Mutating a minibinder against a Nevskiaceae thioesterase

A proline stood out on a helix near the N-terminus of the target, a thioesterase from Nevskiaceae, in a site that mixed aliphatic and charged side chains. A 65-residue minibinder against this site was varied one mutation at a time. No binding was measured, and every outcome was inferred from structures that were themselves computed.

Target sequence: MSDAVTDSLADPFREARRLARESGDFSVLVATVPYARYLGVQLSLHEGRPRAMLPFRQELVGNPRLPALHGGITAAFMENAAMLHLLYQLETTRVPKSIDFSIDYLLPARTEELYADCEIGRMGSRVAQATIRCWQKSQDRPVAVARAHFLLMTPE

Starting binder: MTLDELFRKLGTDIREFMEKVAPMPKEEGERYLREIKEEYGVEDGEYRVFKAFYNVYYNLYQRNR

Computed backbone of the complex, before any changes:
């Protein structure tokens, strides 16, 4: 039974968002997306907007000669960052389902932390579009940009 | 068992529950959560979220004490 009254009494996502907004602690929201937590994605507020960060770890290196992070890691980070932004901004009650994801790699990702900002747009009641920029030292020189669409799992 | 189902069975919401548990000594609070996990059969993924809530509430309680 997914009655809205009953769900508000036992809705962990609503409480996770409240904690994030009021305390700045996104750890519960991140925990609701298992792969984001496994990967080590962090989320925080920057000038009132969420910003994702992935700390550097040696396991993330894909090309030790450059050196550079594995391109698959950058893509996974950006997709999970988008999921977290959606959970925070659109108040969905479940983790959104990815419909598609396309990425343009612009620069080699250095062996440093990654940052991502997302712009979220709604395309009707059931689909969200995300535009993701991933950078390291400067937002003006992203290492990758991506576009994704997600199916929103809204309550009925 | 999901976290939503757990709190329906407990007859409370996560905020009310955690406000009661957070004042316990940390080892006691963590043990209490593990006992609930075992008694109700909370899935590992759901327990991860349950534990994350506890950690946030515990830290807020310590800061506001």
């Amino acid at each position: 039974m997914s009655d809205a009254v009953t769900d508000s009494l036992a809705d962990p996502f609503r409480e996770a968002r409240r904690l994030a907004r009021e305390s700045g602690d996104f750890s519960v929201l991140v925990a609701t997306v298992p792969y984001a937590r496994y990967l080590g994605v962090q989320l925080s507020l920057h000038e009132g907007r969420p910003r994702a960060m992935l700390p550097f770890r040696q396991e993330l290196v894909g090309n030790p000669r450059l050196p550079a992070l594995h391109g698959g890691i950058t893509a996974a980070f950006m997709e999970n960052a988008a999921m977290l932004h959606l959970l925070y901004q659109l108040e969905t009650t479940r983790v959104p389902k990815s419909i598609d994801f396309s990425i343009d790699y612009l620069l080699p990702a250095r062996t440093e932390e990654l940052y991502a900002d997302c712009e979220i747009g709604r395309m009707g009641s059931r689909v969200a579009q995300a535009t993701i920029r991933c950078w390291q030292k400067s937002q003006d020189r992203p290492v990758a940009v991506a576009r994704a669409h997600f199916l929103l799992m809204t309550p009925e | 068992m999901t976290l939503d189902e757990l709190f329906r069975k407990l007859g409370t919401d996560i905020r009310e529950f955690m406000e009661k548990v957070a004042p316990m000594p940390k080892e006691e609070g963590e043990r209490y959560l593990r006992e609930i996990k075992e008694e109700y059969g909370v899935e590992d993924g759901e327990y991860r979220v349950f534990k994350a809530f506890y950690n946030v509430y515990y830290n807020l309680y310590q800061r506001n004490r």

Round 1 changed D to R at position 4, in the binder's first helix, where the aspartate lay against target P12. Predicted binding was weaker, and the starting design was kept. The variant had no reliable placement on the target, so its contacts could not explain the result.

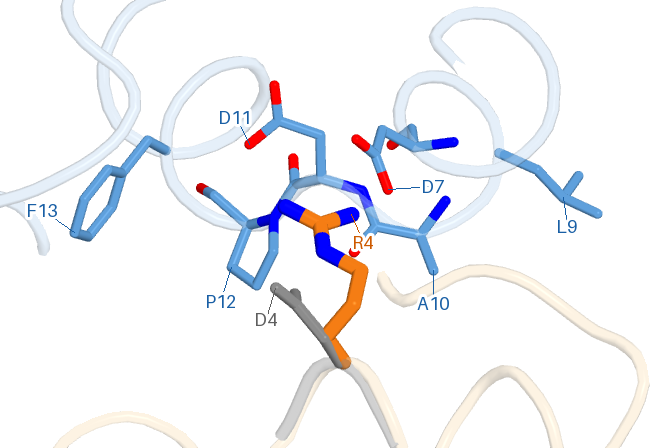
D to R at position 4, overlaid on the earlier pose, with the old side chain gray, the new one orange and target D7, L9, A10, D11, P12 and F13 blue. These views use one predicted model apiece and draw its polar contacts as dashes; a bond that most other predictions lack is treated as absent in the text.

Round 2 tried D to Q at position 13, a loop residue touching target L9. Predicted affinity was about the same, and the mutation was not kept. Glutamine still touched L9, while binder I14 shifted from target E15 to P12. The negative charge seemed dispensable.

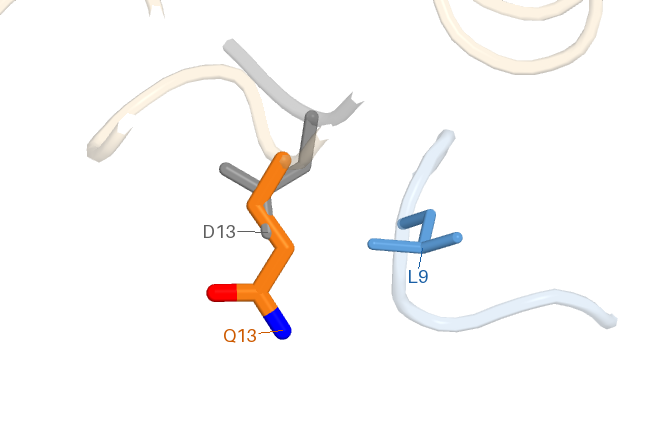
D to Q at position 13, beside target L9.

In round 3, A to V at position 52 altered a fourth-helix residue resting on target V28. The predicted effect was negative, and no dependable pose emerged. The space may have been too tight for a branched side chain.

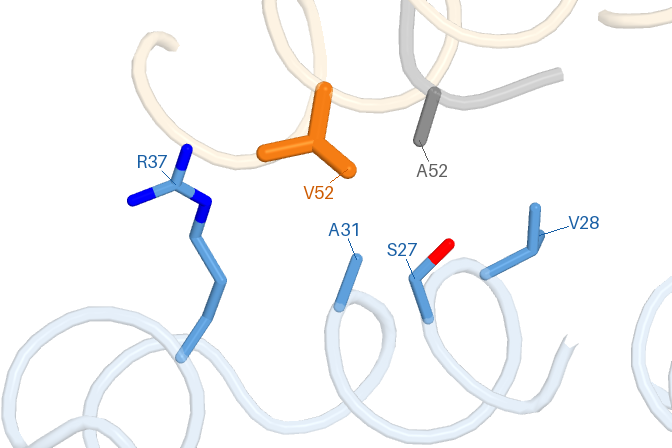
A to V at position 52, with target S27, V28, A31 and R37.

Round 4 changed F to N at position 7, a first-helix residue with no consistent target contact. The mutation was expected to hurt. The binder's placement became uncertain, perhaps because the phenylalanine had supported its own fold.

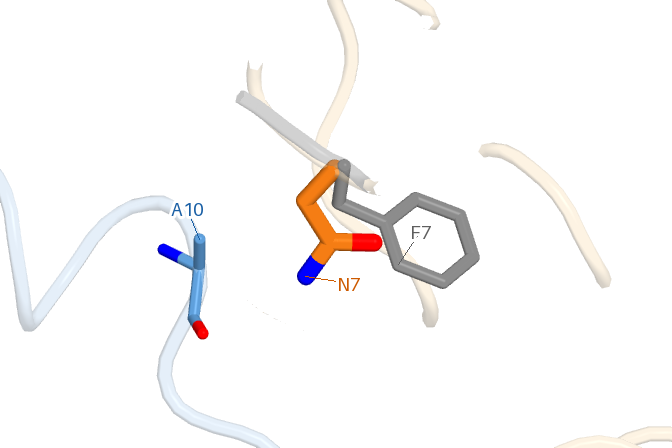
F to N at position 7, overlaid on the earlier pose near target A10.

Round 5 made the mutation R to Q at position 48, where the fourth-helix arginine lay against target R37. Predicted affinity rose, and this became the best design so far. Glutamine kept the contact with R37, so the gain probably came from removing repulsion between positive charges.

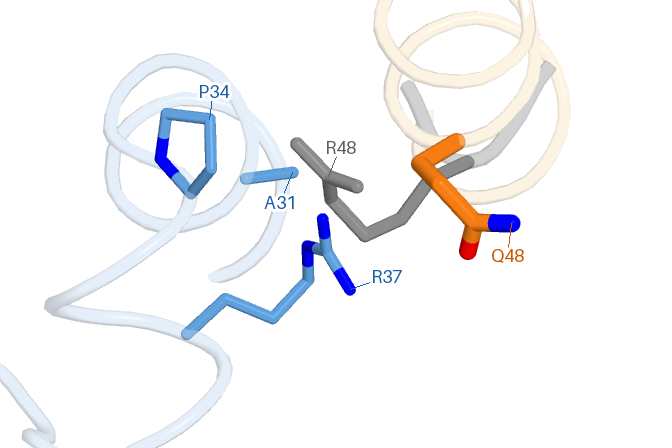
R to Q at position 48, with target A31, P34 and R37.

Round 6 tried L to K at position 60, where the fourth helix only grazed target L19 and S23. It was predicted to be harmless but brought no gain, and was dropped. The lysine sat near the like charge of target R18, and binder V56 lost contact with target V28. This peripheral position apparently had little influence.

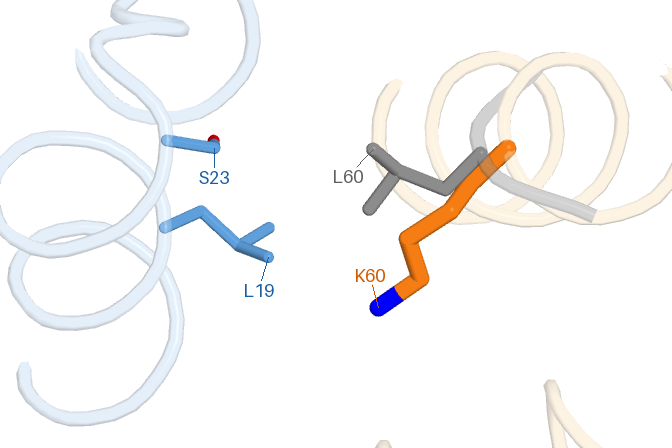
L to K at position 60, near target L19 and S23.

In round 7, I to N at position 14 replaced a second-helix side chain that leaned on target E15. Predicted binding was far weaker, with no trustworthy pose. A small polar amide probably could not replace the isoleucine's nonpolar packing.

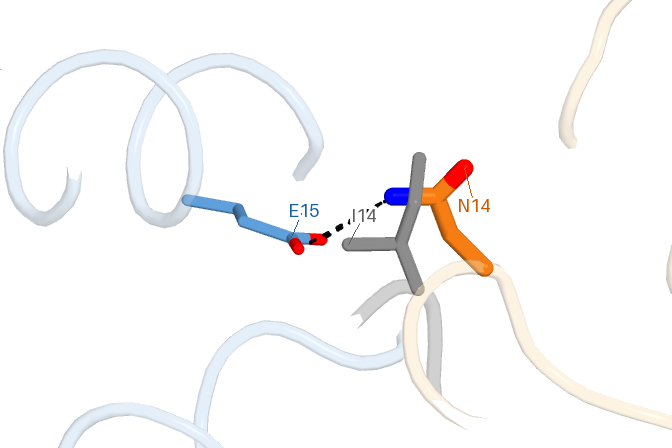
I to N at position 14, beside target E15.

Round 8 changed G to D at position 45, in the fourth helix, where glycine had made no stable target contact. The predicted effect was positive, and D45 joined Q48 in the best design so far. The aspartate rested against target P34 and formed a salt bridge with R37. That charge pairing likely supplied the gain, though replacing a flexible glycine may also have steadied the helix.

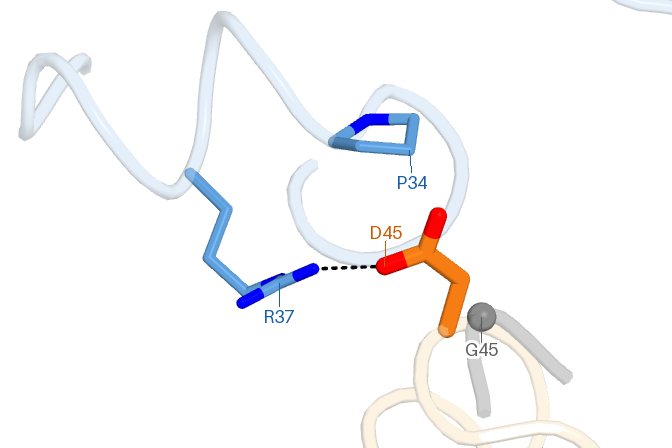
G to D at position 45, with target P34 and R37.

Round 9 tested V to F at position 56, a fourth-helix residue touching target L19, D25 and V28. Predicted affinity fell. The ring kept those neighbours and reached target S23, and binder L3 touched target P12. However, binder I14 lost P12, binder R15 lost its packing against target R18, and binder Y57 lost its hydrogen bond to R18. The added bulk seemed to disturb more useful contacts elsewhere.

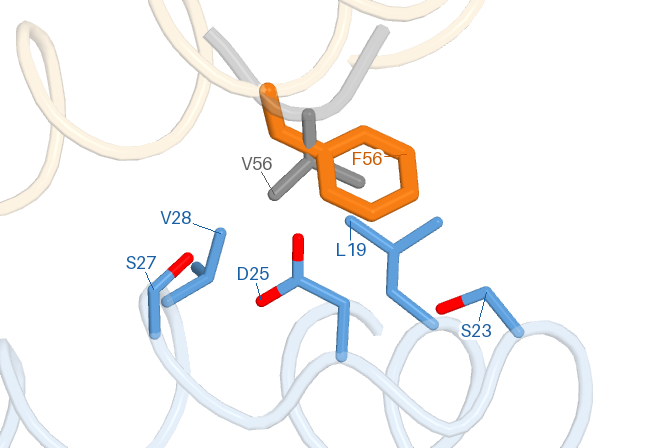
V to F at position 56, with target L19, S23, D25, S27 and V28.

Round 10 changed R to N at position 15, where the second-helix arginine lay along the similarly charged target R18. The predicted effect was strongly negative, and the complex could not be modelled with confidence. The long side chain may have been worth more than any repulsion cost, through packing or by reaching target E15, its salt-bridge partner in the starting design.

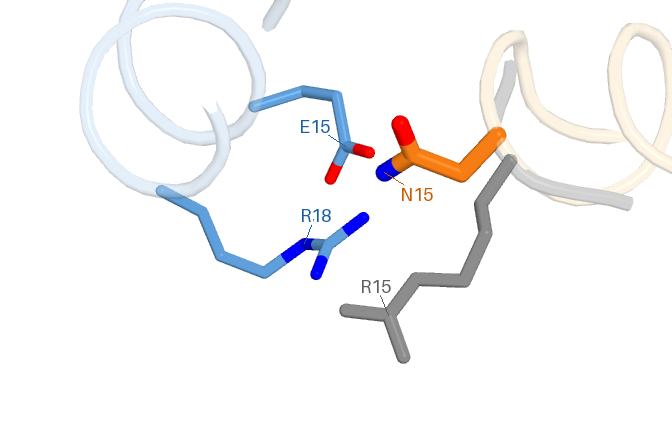
R to N at position 15, overlaid on the earlier pose with target E15 and R18.

In round 11, Y to E at position 57 replaced a fourth-helix tyrosine that hydrogen-bonded to target E15 and R18 and rested on L19. Predicted affinity fell sharply, and no reliable pose remained. Glutamate probably sacrificed the ring's packing while bringing a negative charge near E15.

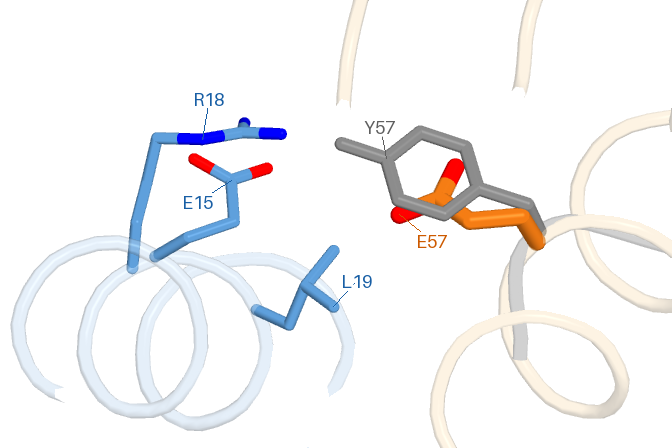
Y to E at position 57, overlaid on the earlier pose with target E15, R18 and L19.

Round 12 repeated D to R at position 4, where the aspartate still touched target P12, now in a binder carrying D45 and Q48. Predicted binding was stronger, and R4 entered the best design so far. The arginine lay across target A10, D11 and P12 and formed a salt bridge with D11. Since the same mutation had been unfavourable in round 1, its value seemed to depend on the background. Better charge matching around target R37 may have held the binder steadily enough for the new bridge to form.

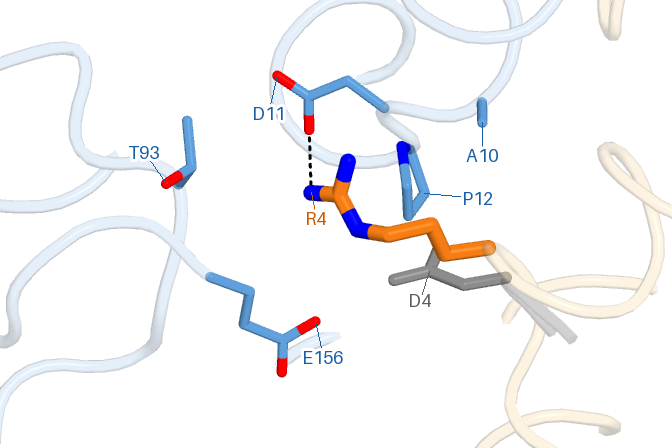
D to R at position 4, with target A10, D11, P12, T93 and E156.

Round 13 tried Q to E at position 48, against target R37. The predicted effect was neutral, so glutamine stayed. Glutamate touched R37 without forming a salt bridge, and binder R4 lost its packing against target D11. With binder D45 already paired to R37, another acid may have had little to add.

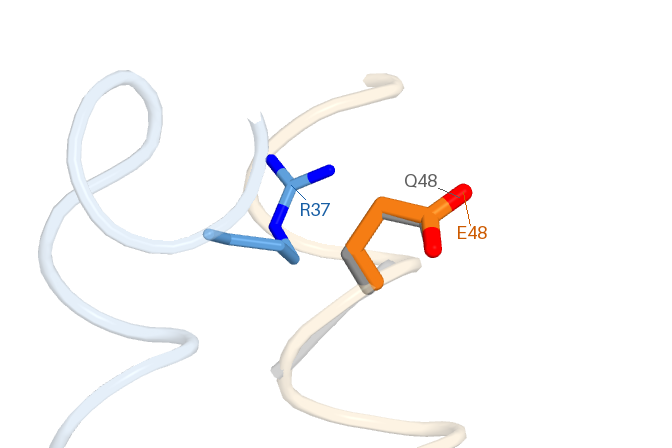
Q to E at position 48, beside target R37.

Round 14 changed R to F at position 4, replacing the arginine that spanned target A10, D11 and P12. The mutation was expected to hurt badly. Phenylalanine touched target D7 and A10, the bridge to D11 was gone, and both it and binder I14 were out of contact with P12. A salt bridge gained between binder R15 and target E15 apparently could not compensate.

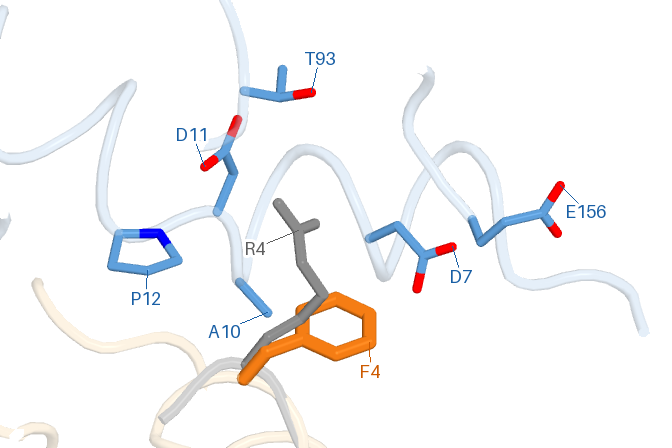
R to F at position 4, with target D7, A10, D11, P12, T93 and E156.

In round 15, F to Y at position 53 added a hydroxyl to a fourth-helix ring nestled among target P12, E15, A16, L19 and V28. Predicted binding was much weaker. Tyrosine hydrogen-bonded to the backbone of A16 but no longer packed against that residue or P12. Binder R4 also lost P12 and D11, including the salt bridge. Fitting a polar group into this largely nonpolar pocket probably displaced the binder.

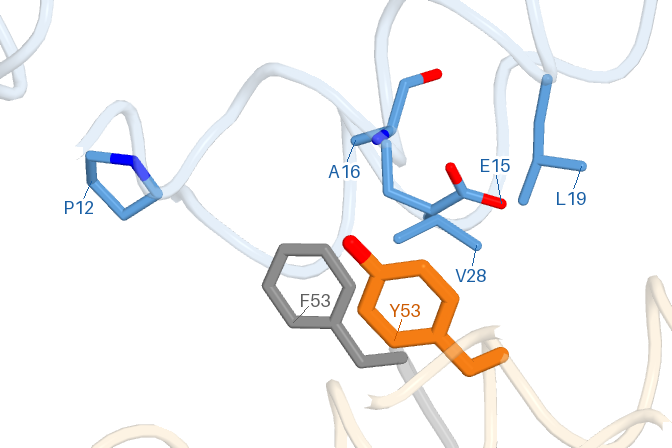
F to Y at position 53, with target P12, E15, A16, L19 and V28.

Round 16 tested I to V at position 14, which by then touched target P12 and E15. Predicted affinity fell. Valine reached only E15, and binder R4 lost its packing against target D11. Together with round 7, this suggested that the position needed length as well as nonpolar character.

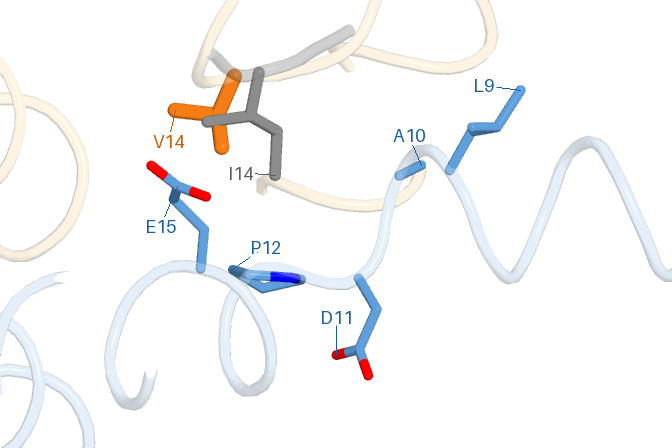
I to V at position 14, with target L9, A10, D11, P12 and E15.

Round 17 changed D to L at position 13, in the loop beside target L9. It was predicted to be very harmful. Leucine still touched L9, and binder R4 lost its packing against target D11, but that loss had been tolerated in round 13. The contacts therefore did not explain the result. Given that glutamine had been acceptable, the loop may have needed a polar residue.

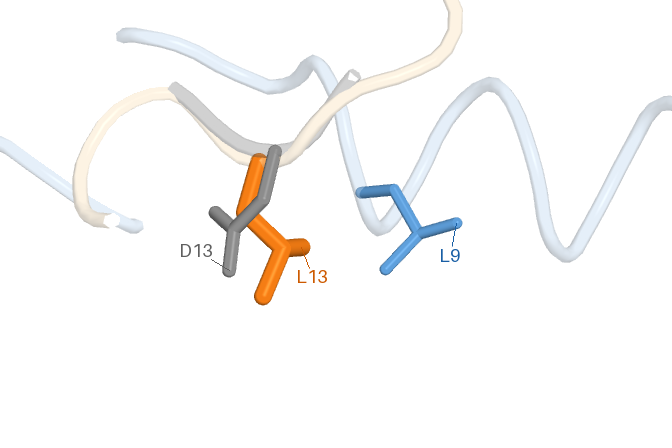
D to L at position 13, beside target L9.

Round 18 tried R to N at position 4, where arginine touched target A10 and P12 and paired with D11. The predicted effect was negative. Asparagine kept P12 and hydrogen-bonded to the backbone of A10, but the salt bridge disappeared and binder I14 lost P12. The short, neutral amide seemed only a partial substitute.

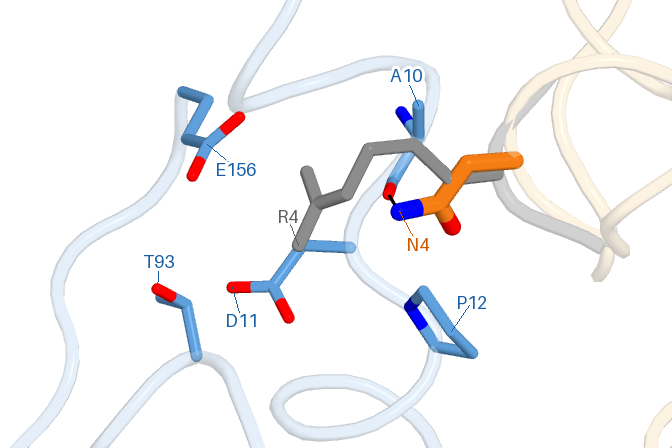
R to N at position 4, with target A10, D11, P12, T93 and E156.

The best design overall came from round 12 and combined R to Q at position 48, G to D at position 45 and D to R at position 4. Its predicted binding was far stronger than that of the starting design, and its interface was modelled with confidence.

Final binder: MTLRELFRKLGTDIREFMEKVAPMPKEEGERYLREIKEEYGVEDDEYQVFKAFYNVYYNLYQRNR

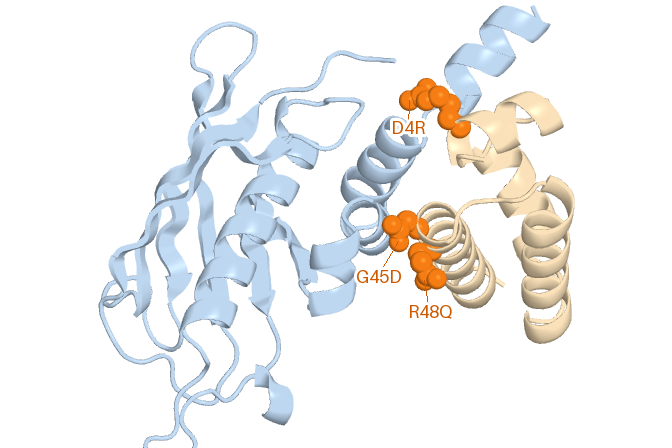
The final complex, with the target pale blue, the binder pale orange and the side chains that differ from the start as orange spheres.

Overall, the predictions favoured a closely fitted nonpolar centre on the binder's fourth helix. This meant phenylalanine at 53 among target P12, A16, L19 and V28, a small alanine at 52, a compact valine at 56, and tyrosine at 57 to hydrogen-bond with target E15 and R18. Elsewhere on the binder they favoured isoleucine at 14, arginine at 15, a polar residue at 13 and phenylalanine at 7, the last possibly for the fold's sake.

At the edges, the predictions favoured complementary charges. Target R37 was best met by aspartate at binder position 45, with glutamine or glutamate rather than arginine at 48. With D45 and Q48 in place, target D11 was best met by arginine at binder position 4. The changes to avoid, by the same predictions, were extra bulk at 52 or 56, a hydroxyl at 53, leucine at 13, an acid at 57, and shorter side chains at 7, 14 or 15.